# Side-chain swaps in a minibinder against a hydrogenase maturation protease

The starting design is an 88-residue helical minibinder that rests its first and third helices against a hydrogenase maturation protease from Burkholderiales. All structures and outcomes described here are computed, not measured.

Target sequence: MIAPTLIIGYGNPSRGDDALGPMAVEAIGKLAASRPEWGEVEVVTDFQLQIEFVTDLAGRERIVFIDAAASGIGPFSFAPLLPKQDASFTTHALSPATLLAVYRDFHDEDAPPAFLLGIRGYDFDLGIPLSPQAESNLSAAIGMIEDWLSGSKGPASVENQKK

Starting binder sequence: MRRRLTRREYRRALGEFLIEVFELIELAEETGDEEEVARREREVDEFADEVERYAGPALADHFREVRRLAEQKYERRMREVRRARRRR

Predicted starting complex, target first:
């Protein structure tokens, strides 16, 4: 049986706030153990996206990619992800959007609904811990994902900004 | 006893296979050296045979499906490449 939710977090845990993706995935995986209402959730981490992840996308109801964002004004951004073909992806770092384009090309159909969660980070030096602000952003992002998995709130449900 | 790939080893081999397939397509699109393309095709097929042989029953089923899709994509691209070259 394929878990209906796949969450892929990536980044180098030894480089400060680049740990945000892997740390988010680890936290979500632990929470899922006590949240049967989410359905089955498969979590995966790596230092960077690998092309073989394209074989993990089929049959999912929803896919979330999680990484650190080096810029942006909010604690995080969470949005639907569209495929984008990059030139020579076999010789360059693979983006989530490119992975979706590879999926489409390979399967002759669009990938399942996919989303990008970018968690704002600040300091990416080797060997430092997660910065305090990045830790706060991580907590906020995890809270949003909990709500999203529980109620299927989409990116448009980044609500209450008007209050 | 056979030397079976672990799940981790299988996933790495799967990634290598996919990269080789896309690099083969890129090579075929960029070069007119049909002998080089044919040689690379054979190398990719031999690698795929090894993965399938040592993956074990469940992973081999998974790999065969991925391999089938990769072969179909390659065949389509080669028809397009050959068509484009006839017009020259």
């Amino acid at each position: 049986m394929i878990a209906p939710t796949l969450i892929i977090g990536y980044g180098n845990p030894s480089r400060g706030d680049d740990a945000l993706g892997p740390m988010a995935v680890e936290a979500i995986g632990k929470l899922a153990a006590s949240r049967p209402e989410w359905g089955e959730v498969e979590v995966v981490t790596d230092f960077q996206l690998q092309i073989e992840f394209v074989t993990d996308l089929a049959g999912r109801e929803r896919i979330v990619f999680i990484d650190a964002a080096a810029s942006g004004i909010g604690p995080f951004s969470f949005a639907p992800l569209l495929p984008k073909q990059d030139a020579s992806f076999t010789t360059h770092a693979l983006s989530p959007a490119t992975l979706l384009a590879v999926y489409r090309d390979f399967h002759d159909e669009d990938a399942p609904p996919a989303f990008l969660l970018g968690i704002r980070g600040y300091d990416f030096d080797l060997g430092i811990p997660l910065s305090p602000q990045a830790e706060s952003n991580l907590s906020a992002a995890i809270g949003m994902i909990e709500d999203w998995l529980s109620g299927s709130k989409g990116p448009a449900s980044v609500e209450n900004q008007k209050k | 006893m056979r030397r079976r790939l672990t799940r981790r080893e299988y996933r790495r081999a799967l990634g290598e296979f996919l990269i080789e397939v896309f690099e083969l397509i890129e090579l075929a699109e960029e070069t007119g050296d049909e002998e080089e393309v044919a040689r690379r095709e054979r190398e990719v097929d031999e690698f795929a045979d090894e993965v399938e042989r040592y993956a074990g029953p469940a992973l081999a089923d998974h790999f065969r499906e991925v391999r089938r899709l990769a072969e179909q994509k390659y065949e389509r691209r080669m028809r397009e490449v050959r068509r484009a070259r006839r017009r020259r």

On binder helix 1, Leu14, Leu18, Ile19, Phe22 and Glu23 cover a surface formed by target Ile51, Glu52, Thr55, Phe89, Thr90, Val102 and Phe106. On helix 3, Val66, Leu69 and Ala70 gather around target Phe106, while His62 and Val66 meet target Thr55. Binder Arg11, Lys73 and Arg76 form salt bridges with target Asp56, Asp105 and Asp108, respectively. Each variant is compared with its parent, the best design up to that point.

## 1. G15R/I19S/L69M/K73H

Predicted binding is sharply reduced. Binder Arg15 pairs with target Glu52, but Ser19 only grazes target Ile51, and His73 lacks the salt bridge to target Asp105. The pose shifts, and binder Val66 leaves target Phe106. The new charge pair apparently cannot offset these losses.

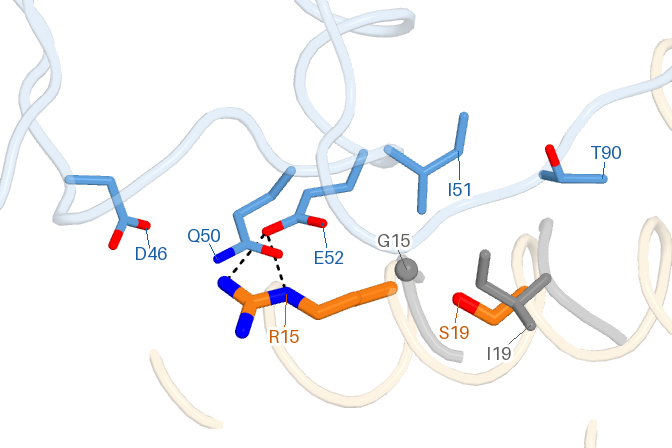
G15R/I19S near target Gln50, Ile51, Glu52 and Thr90, with old side chains gray, new ones orange and target residues blue. Here and below, any dashes link polar atoms that lie close in one sampled model; only those that persist from model to model count as bonds in the text.

## 2. G15D/F22Y

This variant is far less likely to bind, by the model, and has no reliable placement. Binder Asp15 would bring negative charge close to target Glu52, while Tyr22 would add a hydroxyl among nonpolar target Ile51, Phe89, Val102 and Phe106. Either could be costly.

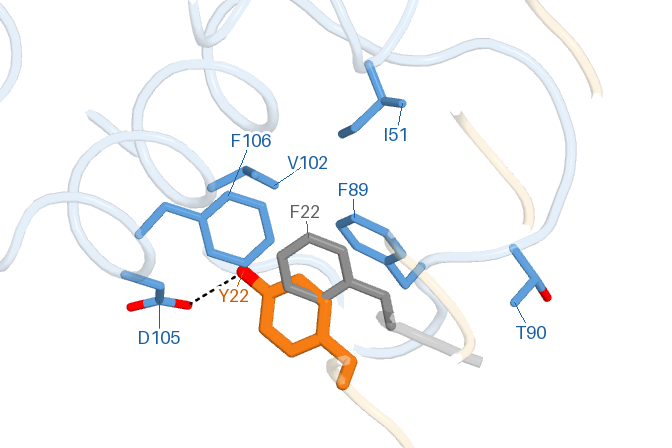
F22Y beside target Ile51, Phe89, Val102 and Phe106.

## 3. L18I/I19L/L69K

Predicted affinity falls. Binder Ile18 keeps target Ile51 and Phe106 but loses Glu52, and Leu19 retains its predecessor's partners. Lys69 trades packing on target Phe106 for a hydrogen bond to His107. Reduced nonpolar contact may contribute, though no swap is isolated.

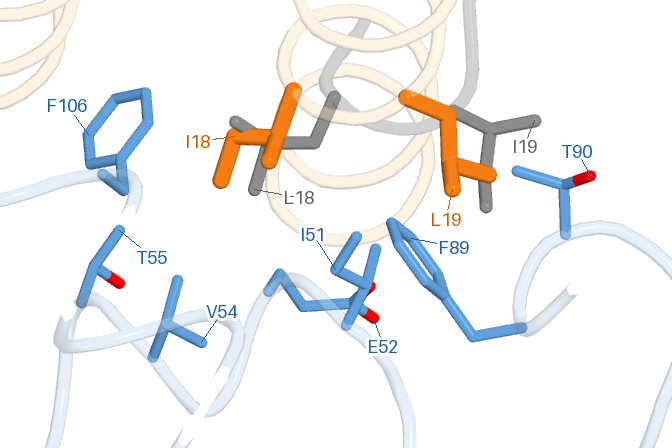
L18I/I19L near target Ile51, Glu52, Thr90 and Phe106.

## 4. L18N/F22Y/E23L/L69V

The variant is greatly inferior by the score, with no dependable pose. Binder Asn18 and Tyr22 would both put polar groups against target Ile51 and Phe106, a plausible penalty. Effects from binder Leu23 and the shorter Val69 cannot be separated out.

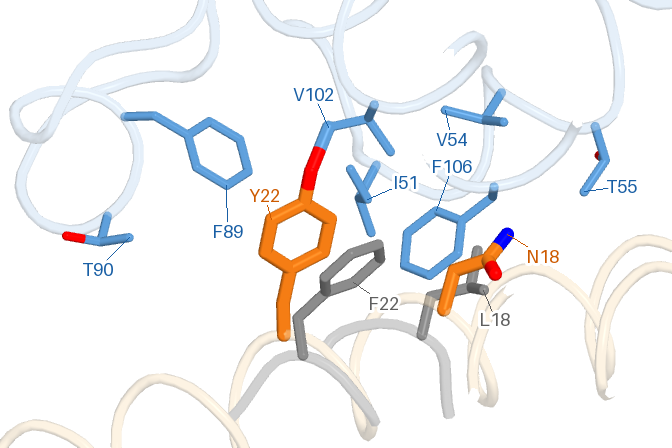
F22Y/L18N near target Ile51, Phe89, Val102 and Phe106.

## 5. G15F/E26L

These swaps are computed to be strongly unfavorable, and the binder finds no convincing position. In the parent, Gly15 lies just against target Ile51 and Glu52, where a ring may not fit. Binder Glu26 only brushes target Thr90, making its replacement harder to interpret.

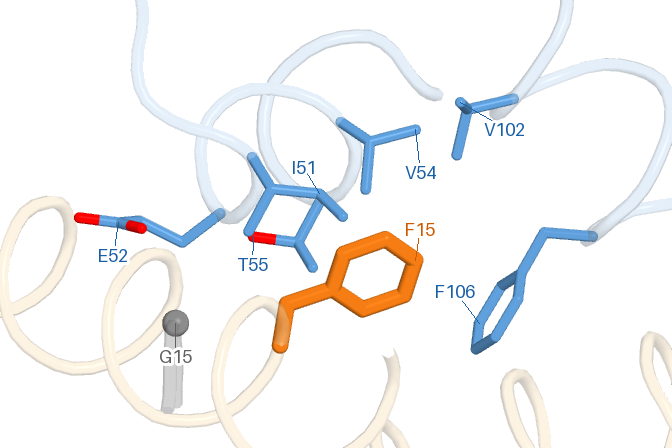
G15F laid onto the parent's pose, near target Ile51, Glu52 and Thr55.

## 6. R11A/G15K/F22H/E23L

Predicted affinity drops steeply, and the placement is uncertain. Binder Ala11 cannot form the salt bridge to target Asp56, Lys15 adds bulk where there was none, and His22 offers a smaller, more polar ring to the nonpolar patch. The starting design remains the parent.

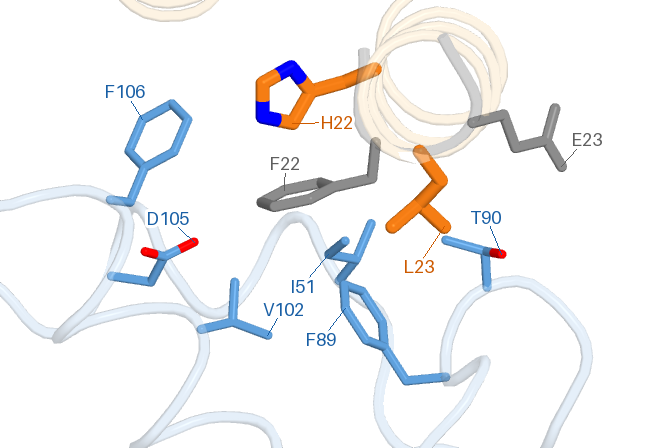
F22H/E23L laid onto the parent's pose, near target Phe89, Thr90, Val102 and Phe106.

## 7. L18M/L69R/K73R

By the model, this variant is much less likely to bind. Binder Met18 exchanges target Glu52 for Val54, while Arg69 and Arg73 keep their predecessors' contacts. Binder Leu14 and Val66 both leave target Thr55, which suggests poorer seating, but these modest changes hardly explain so large a decline.

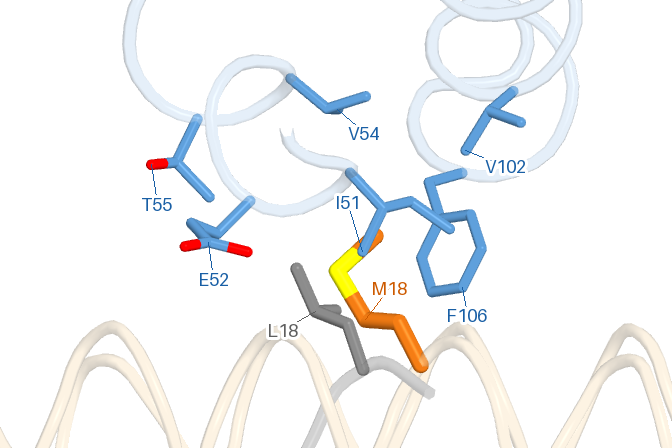
L18M near target Ile51, Glu52, Val54 and Phe106.

## 8. L59N/A60I/E71R

Predicted binding is essentially unchanged. None of these helix 3 positions steadily touches the target, before or after. Binder Lys73 gains a hydrogen bond to the backbone of target Asp105 and a salt bridge to Asp108, without evident benefit. The swaps are not kept.

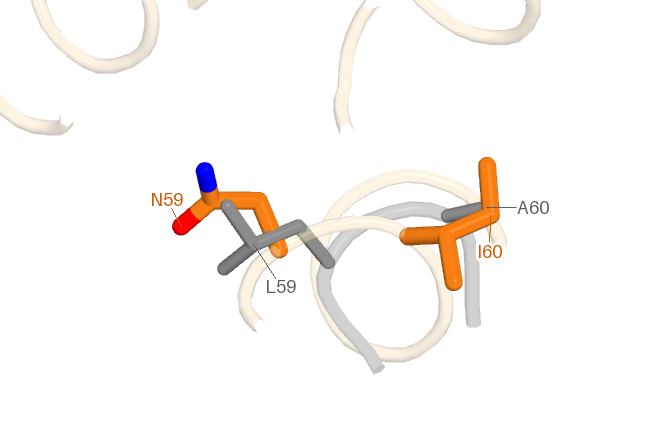
L59N/A60I, with no target residue close enough to be drawn.

## 9. L18I/I19L/E41W/Q72R

This variant is superior by the score and becomes the parent. Binder Arg72 forms a salt bridge with target Asp108, where glutamine had no lasting contact. Ile18 now packs only on target Ile51, Leu19 holds target Ile51 and Thr90, and Trp41 stays off the interface. Binder Leu69 also reaches target His107.

Because L18I/I19L also appears in variant 3, the different outcome points to the accompanying swaps: E41W/Q72R added, L69K absent.

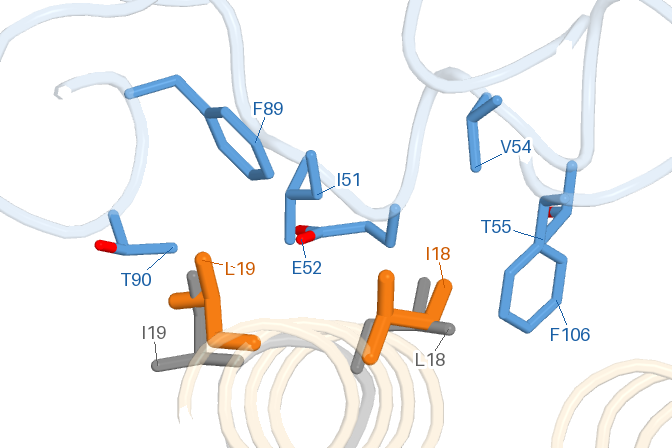
L18I/I19L near target Ile51, Thr55, Thr90 and Phe106.

## 10. L69K/K73L

Predicted affinity rises, and both swaps are carried forward. Binder Leu73 gives up the salt bridge to target Asp105 and packs on Asp105 and Phe106. Lys69 hydrogen-bonds to target His107 while, unlike in variant 3, still packing on Phe106. Binder Ile18 regains target Phe106, although Arg72 loses its salt bridge. Fuller coverage of that aromatic ring plausibly outweighs the lost charge pairs.

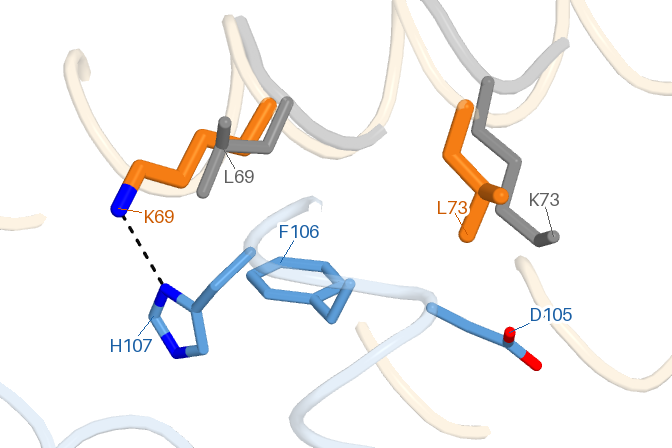
L69K/K73L beside target Asp105, Phe106 and His107.

## 11. E23N/K69E

The pair is computed to be unfavorable. Binder Asn23 adds a hydrogen bond to target Thr90, but Glu69 loses target His107 and keeps only Phe106. A negative charge may also suit this region poorly, with target Asp105 and Asp108 nearby.

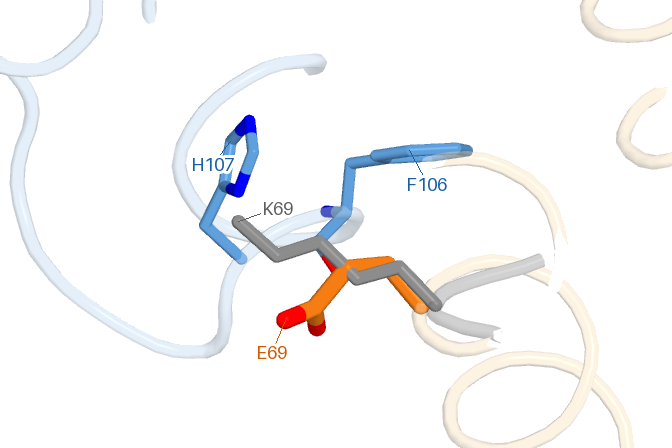
K69E beside target Phe106 and His107.

## 12. G15T/E26H/A70V

The model finds this variant far less likely to bind. Binder Thr15 only skims target Gln50, Ile51 and Glu52. His26 packs on target Phe89, abandoning the hydrogen bond to Thr90, and Val70 stays on target Phe106. Binder Arg11 even gains a salt bridge to target Glu52. The contacts leave the size of the loss unexplained, although crowding at position 15 would fit the earlier variants.

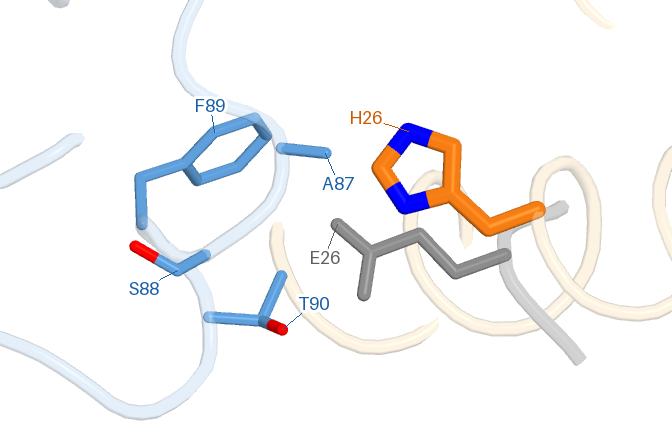
E26H beside target Phe89 and Thr90.

## 13. E29R/V44I/V66A

Predicted binding is improved, making this the new parent. Binder positions 29 and 44 have no persistent target contact, and Ala66 only grazes target Phe106, on which valine packed. Binder Ala70 loosens from target Phe106 and Glu26 leaves target Thr90. The contacts do not account for the gain, which might arise within the binder's own fold.

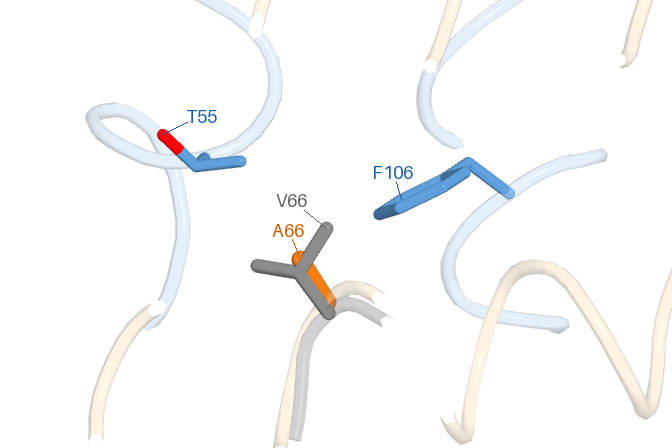
V66A near target Thr55 and Phe106.

## 14. R11H/L14K/R76H

A large fall in predicted affinity follows. Binder His11 and His76 lose the arginines' salt bridges to target Asp56 and Asp108. Lys14 hydrogen-bonds to target Thr55 but leaves Glu52, while binder Phe22 and Leu73 come off target Phe106. Shorter, mostly neutral histidines seem unable to secure the acidic edges.

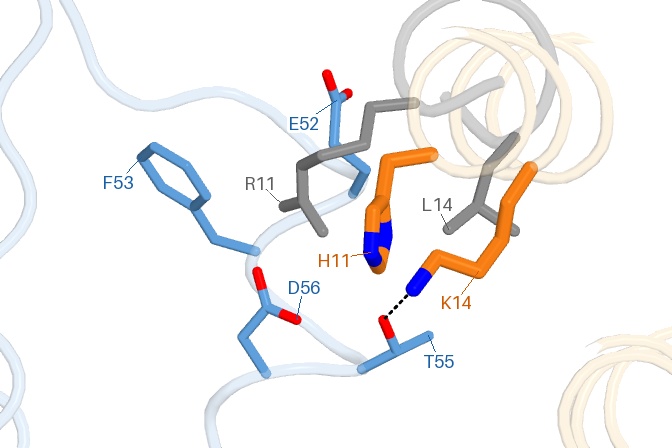
L14K/R11H near target Glu52, Thr55 and Asp56.

## 15. R11N/L14E/F22L/A70V

By the score, this variant is markedly inferior, and no trustworthy pose emerges. Binder Asn11 lacks a charge to pair with target Asp56, and Glu14 would face acidic target Glu52. Leu22 remains nonpolar but may cover too little of the patch that phenylalanine spans.

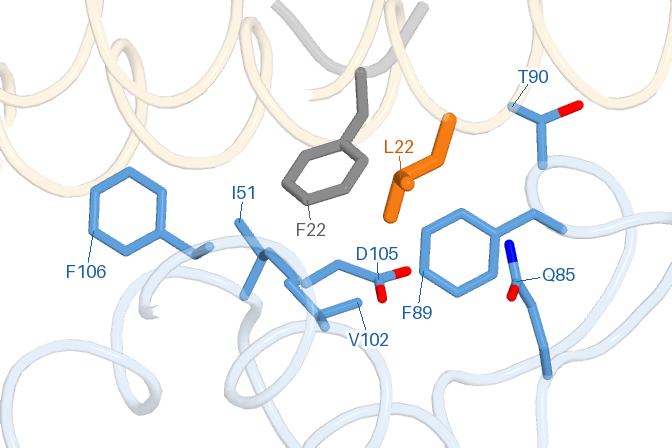
F22L near target Phe89, Val102, Asp105 and Phe106.

## 16. L14D/L19P

Predicted binding is severely reduced, with no settled position on the target. Binder Asp14 would place a carboxylate near target Glu52 and Asp56. Pro19 removes the leucine that packs on target Ile51 and Thr90 and, lacking a backbone NH, probably distorts helix 1.

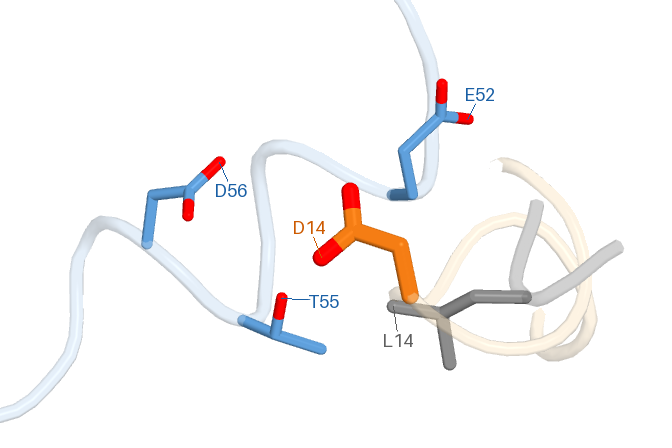
L14D laid onto the parent's pose, near target Glu52, Thr55 and Asp56.

## 17. R11K/L14A/E23D/L73K

These swaps are computed to be highly unfavorable and yield no credible pose. Binder Lys11 keeps its charge, but Ala14 and Asp23 have less reach toward target Thr55 and Thr90. Lys73 undoes the leucine that covers target Phe106. Several packing losses may add up.

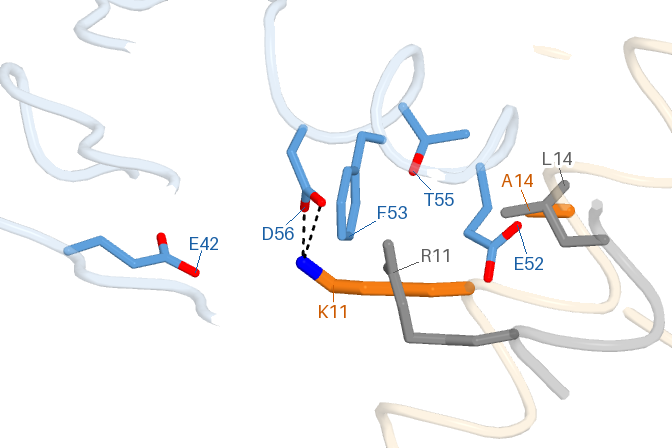
R11K/L14A near target Glu52, Thr55 and Asp56.

## The final design and what the target favors

Variant 13 is the best overall, combining L18I/I19L/E41W/Q72R, L69K/K73L and E29R/V44I/V66A. By the model, it is far more likely to bind than the starting design, and its interface is predicted with confidence.

Final binder sequence: MRRRLTRREYRRALGEFILEVFELIELARETGDEEEVARRWREIDEFADEVERYAGPALADHFREARRKAERLYERRMREVRRARRRR

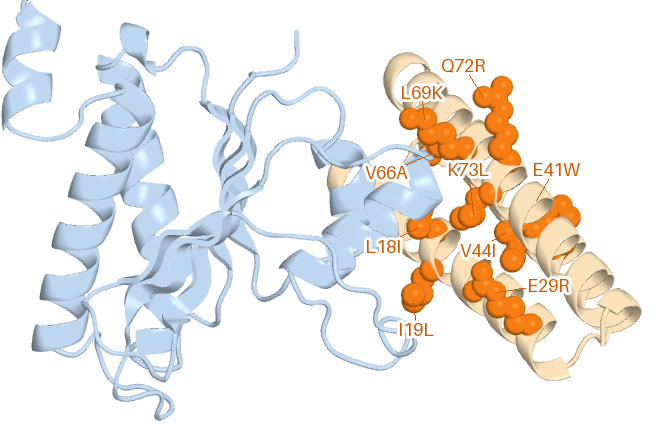
The final complex, with the target pale blue, the binder pale orange and side chains that differ from the start shown as orange spheres.

Every variant combines swaps, so preferences at single positions are inferences. The predictions favor a nonpolar center: binder Ile18 and Leu19 against target Ile51, Phe22 across target Phe89, Val102 and Phe106, and Leu73 on target Phe106. Binder Lys69 suits the border when its aliphatic stem covers target Phe106 and its amine reaches His107. Binder Leu14 and His62 rest on target Thr55, and Glu23 on target Thr90.

At the acidic rim, the predictions favor long, positive side chains, with binder Arg11, Arg76 and Arg77 pairing with target Asp56, Asp108 and Asp105, respectively.

They weigh against replacing binder Arg11, Leu14, Gly15 or Phe22, since every variant that does so is computed to be far worse. Also disfavored are polar residues at binder positions 18 and 19, proline within helix 1, and negative charge at positions 14, 15 and 69. An extra hydrogen bond or salt bridge does not reliably improve predicted binding, particularly when the surrounding packing is lost.